The target was ribosomal RNA large subunit methyltransferase H from Lysinibacillus sphaericus: MNITIVSVGKLKEKYLKMGIDEYVKRLGGYAKIDLIEVADEKAPEQLSDAEMEIVKKKEGERILAKISTDTYVIALAINGKMKTSEQMAADLESLMTYGKSKIAFVIGGSLGLHEDVLKRADEQQSFGKMTLPHQLMKLVLVEQVYRSFRIMKGEPYHK

The starting design was a minibinder of 64 residues: GEEELEVLEENLDEFREMFDEVEELVKEDPEVANSEEAEEDMKQAENLFANMEEEIEELEKENQ

This is the structural model for those sequences.
């Protein structure tokens, strides 16, 4: 199973990087994990709606360029489905069982995901209604993917 | 609804466990642990937890 995480912006925070690297290392025994960072658009603090659309569209094009047409795409978005870790594990296992061996999770930049990305996505997932910084979302996602594999294998993980 | 409440409560517990583990990893590198970047990341994590707790409280009120 190939799981790709495509995210906007470069991860510079050493704290988050240490956490992400640890969970990716643990995932190496379960799946092939690829982390792909695409360039963000530099945006001033105050943007018109038209300027925001341009930024989101360019970032979206970079995301979509990293995703093949046969990949199952899960967009992380506020309006997506919230899942327990057991539900997420069952959903990932079901995708594997039905021959979806290439899965991509996509995380937008500070302005969120463009509609083109949401239209491409096969589903949308959420970790809650409140906005998370996208680099923190990446850490949460990688850990939840790791937790999902532990659940699939019936292995203890939480305290 | 009650289903959303259960999801949020479980996710909050799991995110707290995850962040505790990351803090333990970071403690092994004092340069990172004492950095302004780590302080900001911890603050963002606490904001996440506070926001999730607020959402849980709203759902609990709706279920009463």
């Amino acid at each position: 199973m190939n799981i790709t995480i495509v995210s906007v912006g470069k991860l510079k925070e050493k704290y988050l990087k240490m956490g992400i690297d640890e969970y990716v290392k643990r995932l190496g025994g379960y799946a092939k994990i690829d982390l792909i960072e695409v360039a963000d658009e530099k945006a001033p603090e105050q943007l018109s709606d038209a300027e925001m659309e341009i930024v989101k569209k360019k970032e979206g094009e970079r995301i979509l360029a990293k995703i093949s047409t046969d990949t199952y795409v899960i967009a992380l978005a506020i309006n997506g489905k919230m899942k327990t870790s057991e539900q997420m594990a069952a959903d990932l296992e079901s995708l594997m069982t039905y021959g979806k061996s290439k899965i991509a999770f996509v995380i937008g930049g500070s302005l969120g995901l463009h509609e083109d990305v949401l239209k491409r996505a096969d589903e949308q997932q959420s970790f809650g209604k409140m906005t998370l910084p996208h680099q923190l979302m990446k850490l949460v996602l990688v850990e939840q993917v790791y937790r999902s594999f532990r659940i699939m294998k019936g292995e203890p993980y939480h305290k | 609804g009650e289903e959303e409440l259960e999801v949020l409560e479980e996710n909050l517990d799991e995110f707290r466990e995850m962040f505790d583990e990351v803090e333990e990893l970071v403690k092994e590198d004092p340069e990172v642990a004492n950095s302004e970047e780590a302080e900001e990341d911890m603050k963002q994590a606490e904001n996440l937890f506070a926001n999730m707790e607020e959402e849980i409280e709203e759902l609990e009120k709706e279920n009463q």

Binder helix 1 ran from target Met82, across the nonpolar Leu136, Leu139 and Val140, to target Tyr15, passing the target's Arg147 and Arg26. Helices 2 and 3 added contacts around Tyr15, and helix 3 also reached the target loop at Met130. Below, mutations and numbered positions belong to the binder, and three-letter names to the target unless marked otherwise. All structures and outcomes were computed predictions, untested by experiment. Each candidate was built from, and compared with, the best design so far, called the incumbent.

Predicted affinity following E14L/L25H/N51R turned out much lower. Leucine at position 14 still lay against Arg147 but could not make glutamate's hydrogen bonds to Ser85 and Gln144, a likely cost. The histidine kept contact with Glu22, and the arginine traded Met130 for a hydrogen bond to the Thr131 backbone.

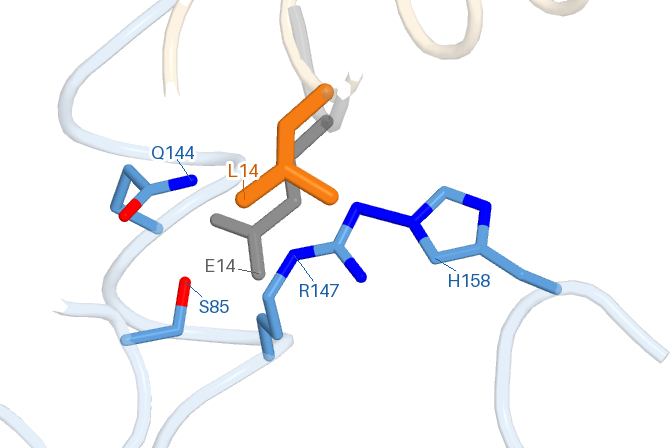
E14L, with the old side chain gray, the new one orange, and target Ser85, Gln144 and Arg147 blue. Only one of the repeated predictions is pictured each time, with dashes for its possible hydrogen bonds; the text follows the consensus of the predictions, so the two can differ.

V22L/Q44M/A45Y was predicted to destabilize the complex. The new tyrosine reached Tyr15, Leu16, Leu136 and Leu139, and the methionine settled against Pro133 and Leu136. However, leucine at position 22 lost valine's contacts with Gly19 and Leu139, suggesting that the added bulk fitted poorly.

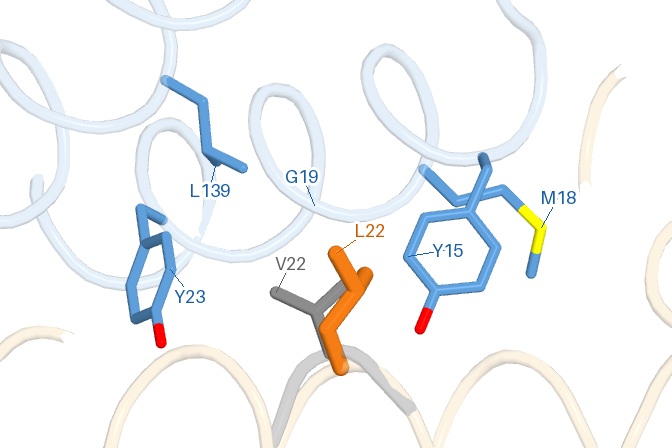
V22L beside target Tyr15, Gly19 and Leu139.

L8K/A38S/L48P in the binder greatly weakened modelled binding, and the candidate could not be placed reliably. The replaced leucines had covered Met82, Leu132 and Leu136. Proline may also have disrupted helix 3, since it cannot donate a backbone hydrogen bond.

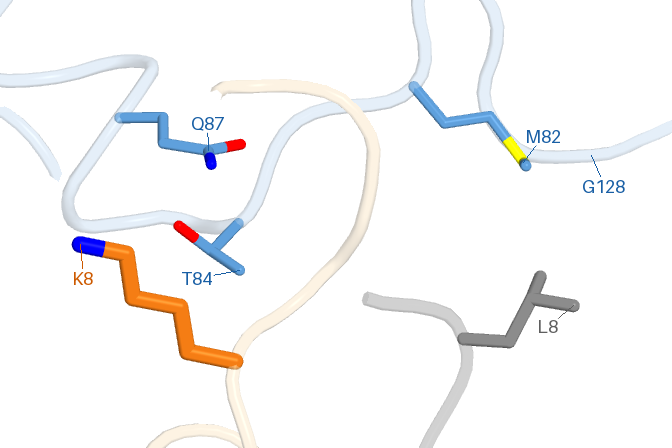
L8K, superimposed on the incumbent's pose, near target Met82 and Thr84.

Binding was next computed for M18L/D29Y/N51Q, which helped, and this candidate became the incumbent. Leucine at position 18 retained contact with Tyr23, Leu139, Val140 and Glu143, while the loop tyrosine rested on Met18, which aspartate had only grazed. Position 51 stayed on Met130. A less flexible leucine and added nonpolar cover were both plausible benefits, but neither was tested alone.

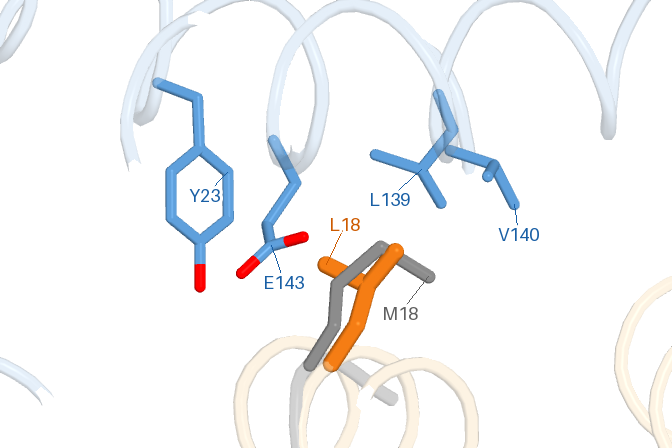
M18L among target Tyr23, Leu139, Val140 and Glu143.

Expected affinity after V7Y/E14R/E55L came out lower. Arginine at position 14 replaced a salt bridge to Arg147 with a like charge, and binder Glu17 lost its own bridge to that residue. Repulsion probably outweighed the tyrosine's new contact with Phe127 and the leucine's with Met130.

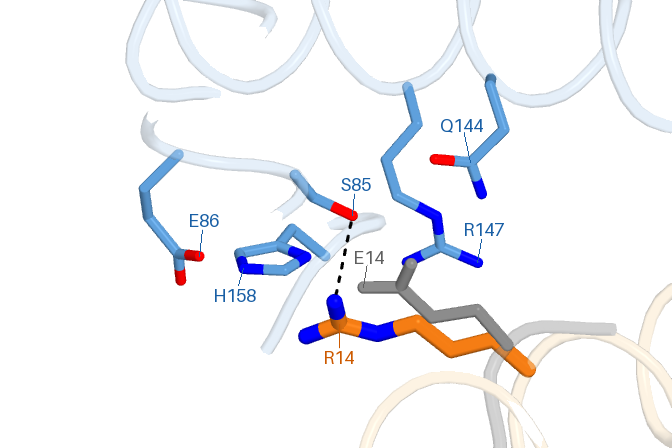
E14R near target Ser85, Arg147 and His158.

V7I/D41N/Q44A left the predicted stability of the complex about unchanged, so the incumbent stayed. Asparagine replaced a like-charge approach to Glu13 with a hydrogen bond, alanine gave up Pro133, and isoleucine kept valine's partners. Small gains and losses may have cancelled.

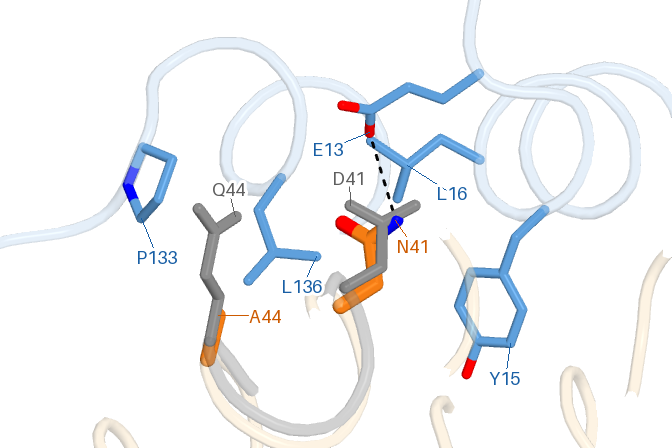
D41N/Q44A with target Glu13, Tyr15 and Pro133.

E10K/D41L/L48F strengthened predicted binding and was carried forward. Leucine at position 41 lay against Glu13, Tyr15 and Leu16 and extended to Leu136. The lysine gave up a hydrogen bond to Ser85, and the phenylalanine kept Leu132 but lost Met130. The gain plausibly came from better nonpolar packing at position 41 and the removal of acidic side chains near Glu13 and Glu86, although the contributions could not be separated.

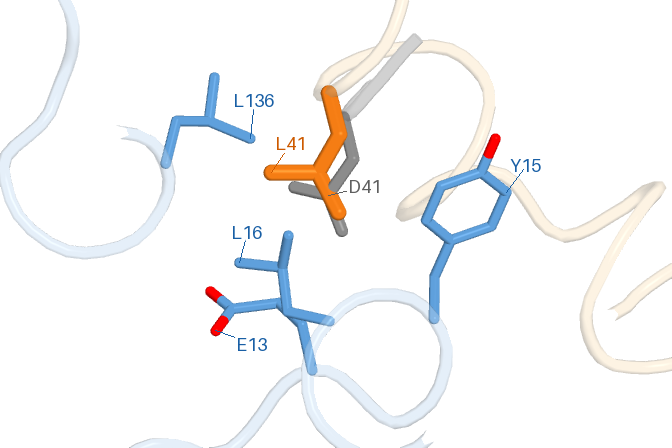
D41L with target Glu13, Tyr15, Leu16 and Leu136.

Binding was modelled for V7I/E21H/A38S, which neither clearly helped nor hurt and was not retained. Isoleucine and serine preserved the existing contacts. Histidine lost the salt bridge to Arg26 but kept the hydrogen bond to Tyr23 and touched Lys159, suggesting that this bridge was replaceable.

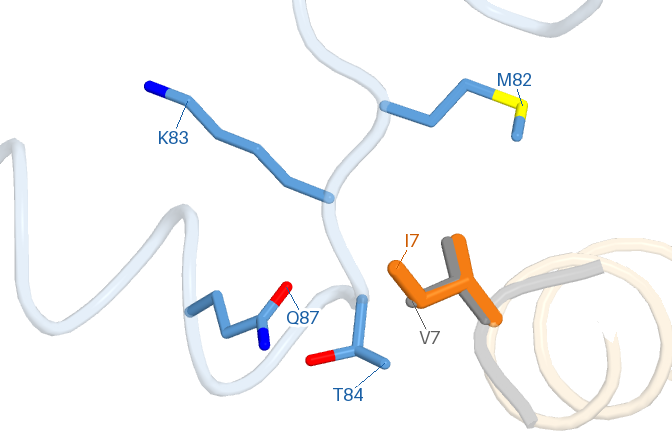
V7I beside target Met82, Lys83 and Thr84.

Computed affinity following E14Q/L18R/F48D was far lower, with no dependable bound structure. Charged side chains replaced those that had covered Leu139, Val140 and Leu132, and burying a charge is generally costly. Glutamine also removed the charge that had paired position 14 with Arg147.

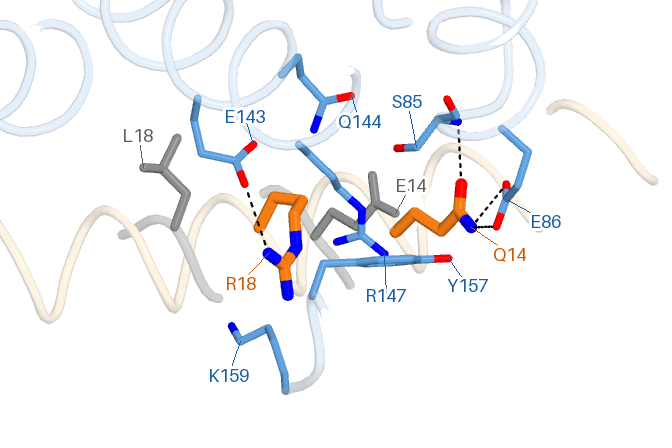
L18R/E14Q near target Glu143, Gln144 and Arg147.

N11E/L18V/M52W strongly destabilized the modelled complex. Valine at position 18 no longer reached Tyr23 or Val140, perhaps leaving the patch underfilled. Position 11 exchanged its hydrogen bond to the Lys83 backbone for one to the Ser85 backbone. The tryptophan's new contacts with Met82, Phe127 and Gly128 did not rescue the candidate.

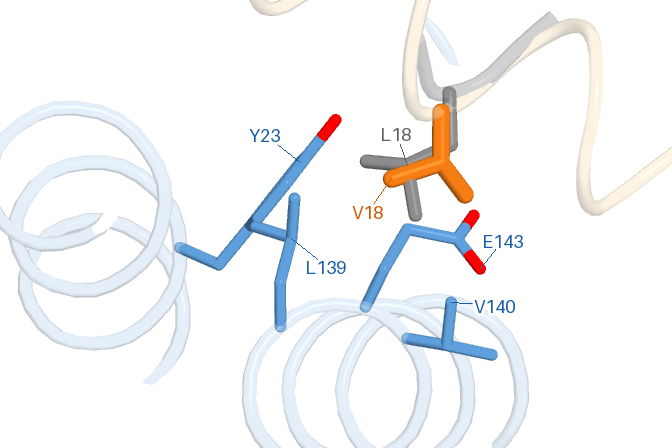
L18V among target Tyr23, Leu139, Val140 and Glu143.

F15V/E17Q/L25Y weakened expected binding. Valine at position 15 kept Val140 but lost the ring's reach to Phe127 and Gln144, while glutamine gave up the bonds to Arg147 and His158. The tyrosine met the same partners as leucine, Met18 and Glu22, so the other two mutations seemed likelier causes.

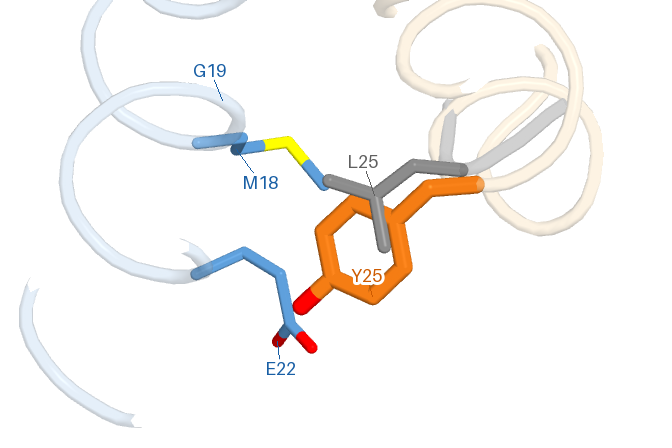
L25Y beside target Met18, Gly19 and Glu22.

Binding was computed for V32Y/M42S/Q51N, which hurt it badly. Positions 32 and 42 both lost contact with Tyr15, one by growing and the other by shrinking, while the asparagine picked up Met130. Poorer cover of the Tyr15 ring was a reasonable explanation.

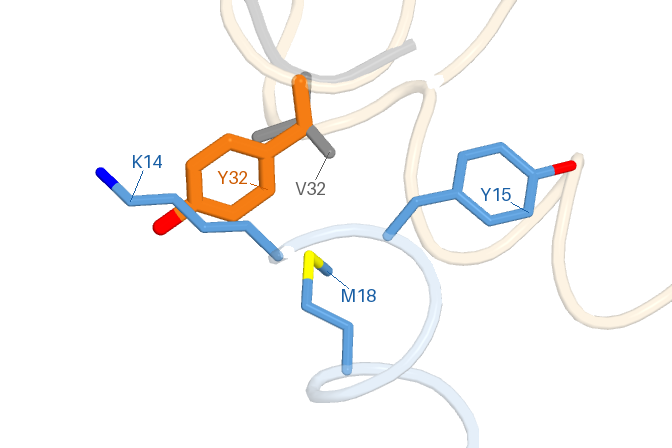
V32Y beside target Lys14, Tyr15 and Met18.

Predicted affinity with N11R/L18M/M42K proved lower. The arginine added contacts with Phe127 and Gln144, and methionine at position 18 kept leucine's partners. Lysine at position 42, however, scarcely reached Tyr15, and binder Glu14 lost its salt bridge to Arg147. Either loss could have contributed.

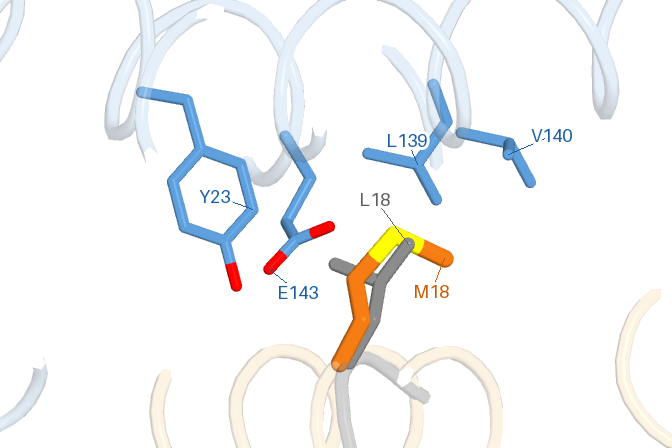
L18M among target Tyr23, Leu139, Val140 and Glu143.

V7W/Q44G/E55W was predicted to destabilize the complex severely. Both tryptophans reached Met82 and Met130, but binder Leu8, Asn11 and Phe15 lost contacts, as though the rings had displaced them. Glycine gave up Pro133 and may have loosened helix 3.

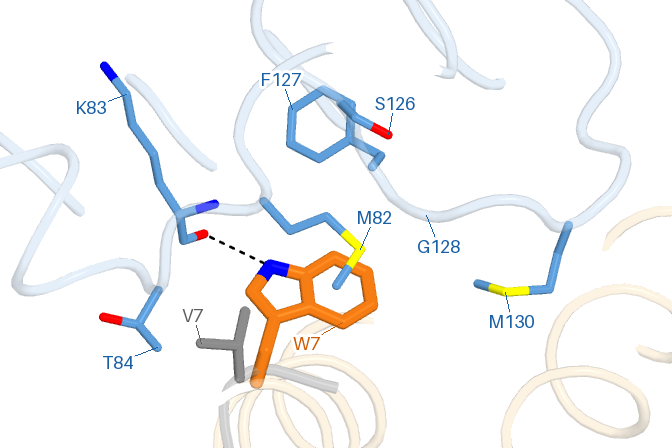
V7W with target Met82, Lys83, Phe127 and Met130.

K10R/E14Q/E37L greatly weakened modelled binding. Glutamine at position 14 preserved the hydrogen bonds to Ser85 and Gln144, yet neither it nor binder Glu17 formed a salt bridge with Arg147. The arginine's new bridge to Glu86 and the leucine's contact with Glu13 apparently could not compensate, which suggested that charge mattered at position 14.

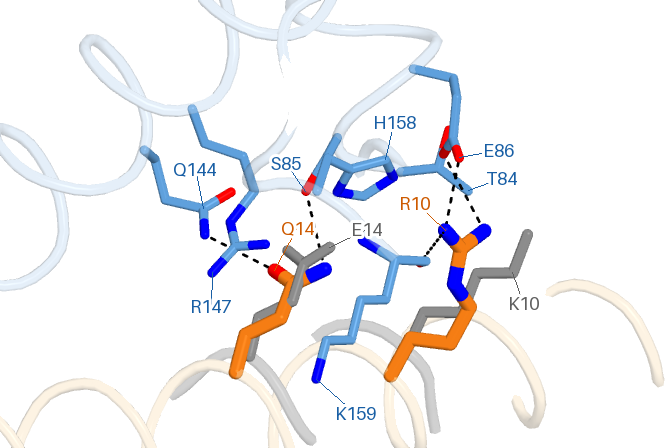
E14Q/K10R near target Ser85, Glu86, Gln144 and Arg147.

Binding was predicted for K10Y/E17N/E37N, which hurt it severely. The shorter, neutral asparagine at position 17 lost Arg147 and His158, and binder Met42 came away from Tyr15. These losses probably outweighed the new contacts of position 10 with Thr84 and position 37 with Glu13.

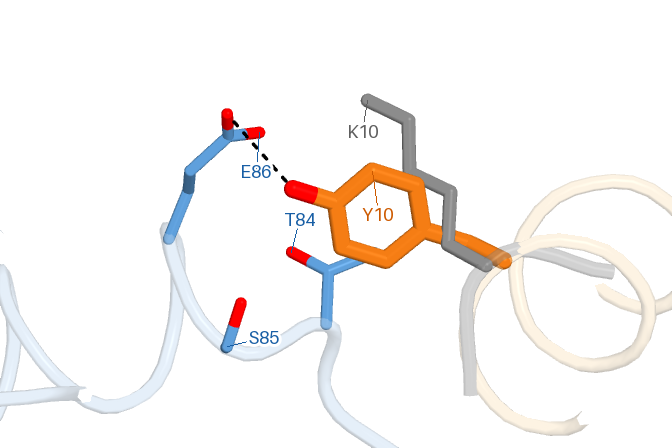
K10Y beside target Thr84, Ser85 and Glu86.

The best design therefore combined M18L/D29Y/N51Q with E10K/D41L/L48F. It had a confidently modelled interface and was predicted to bind far better than the start: GEEELEVLEKNLDEFRELFDEVEELVKEYPEVANSEEAEELMKQAENFFAQMEEEIEELEKENQ

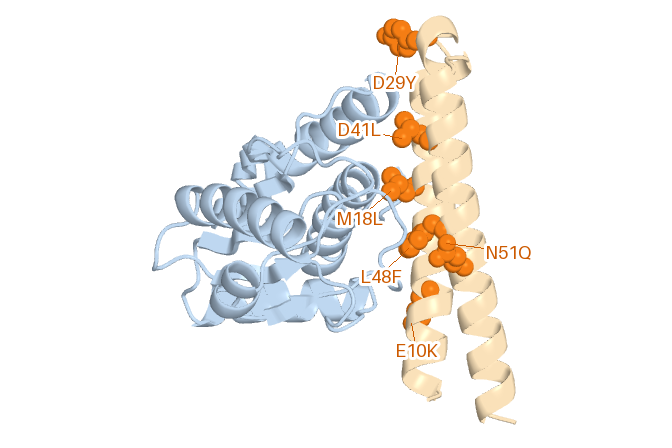
The final complex, with the target pale blue, the binder pale orange and the mutated side chains as orange spheres.

The predictions favored a closely fitted nonpolar center on the binder: phenylalanine at position 15, leucine at 18 and valine at 22, over the patch around Leu139 and Val140. They also favored surrounding Tyr15 with valine at 32, leucine at 41 and methionine at 42, with tyrosine at 29 on nearby Met18. At the polar edge, they favored glutamates at 14 and 17 facing Arg147, and no acid at 10 or 41. Because mutations came in groups, each preference remained an inference. The changes to avoid were charges or smaller side chains in the nonpolar center, loss of the acids facing Arg147, proline or glycine in helix 3, and bulky rings that gained contacts at the expense of existing ones.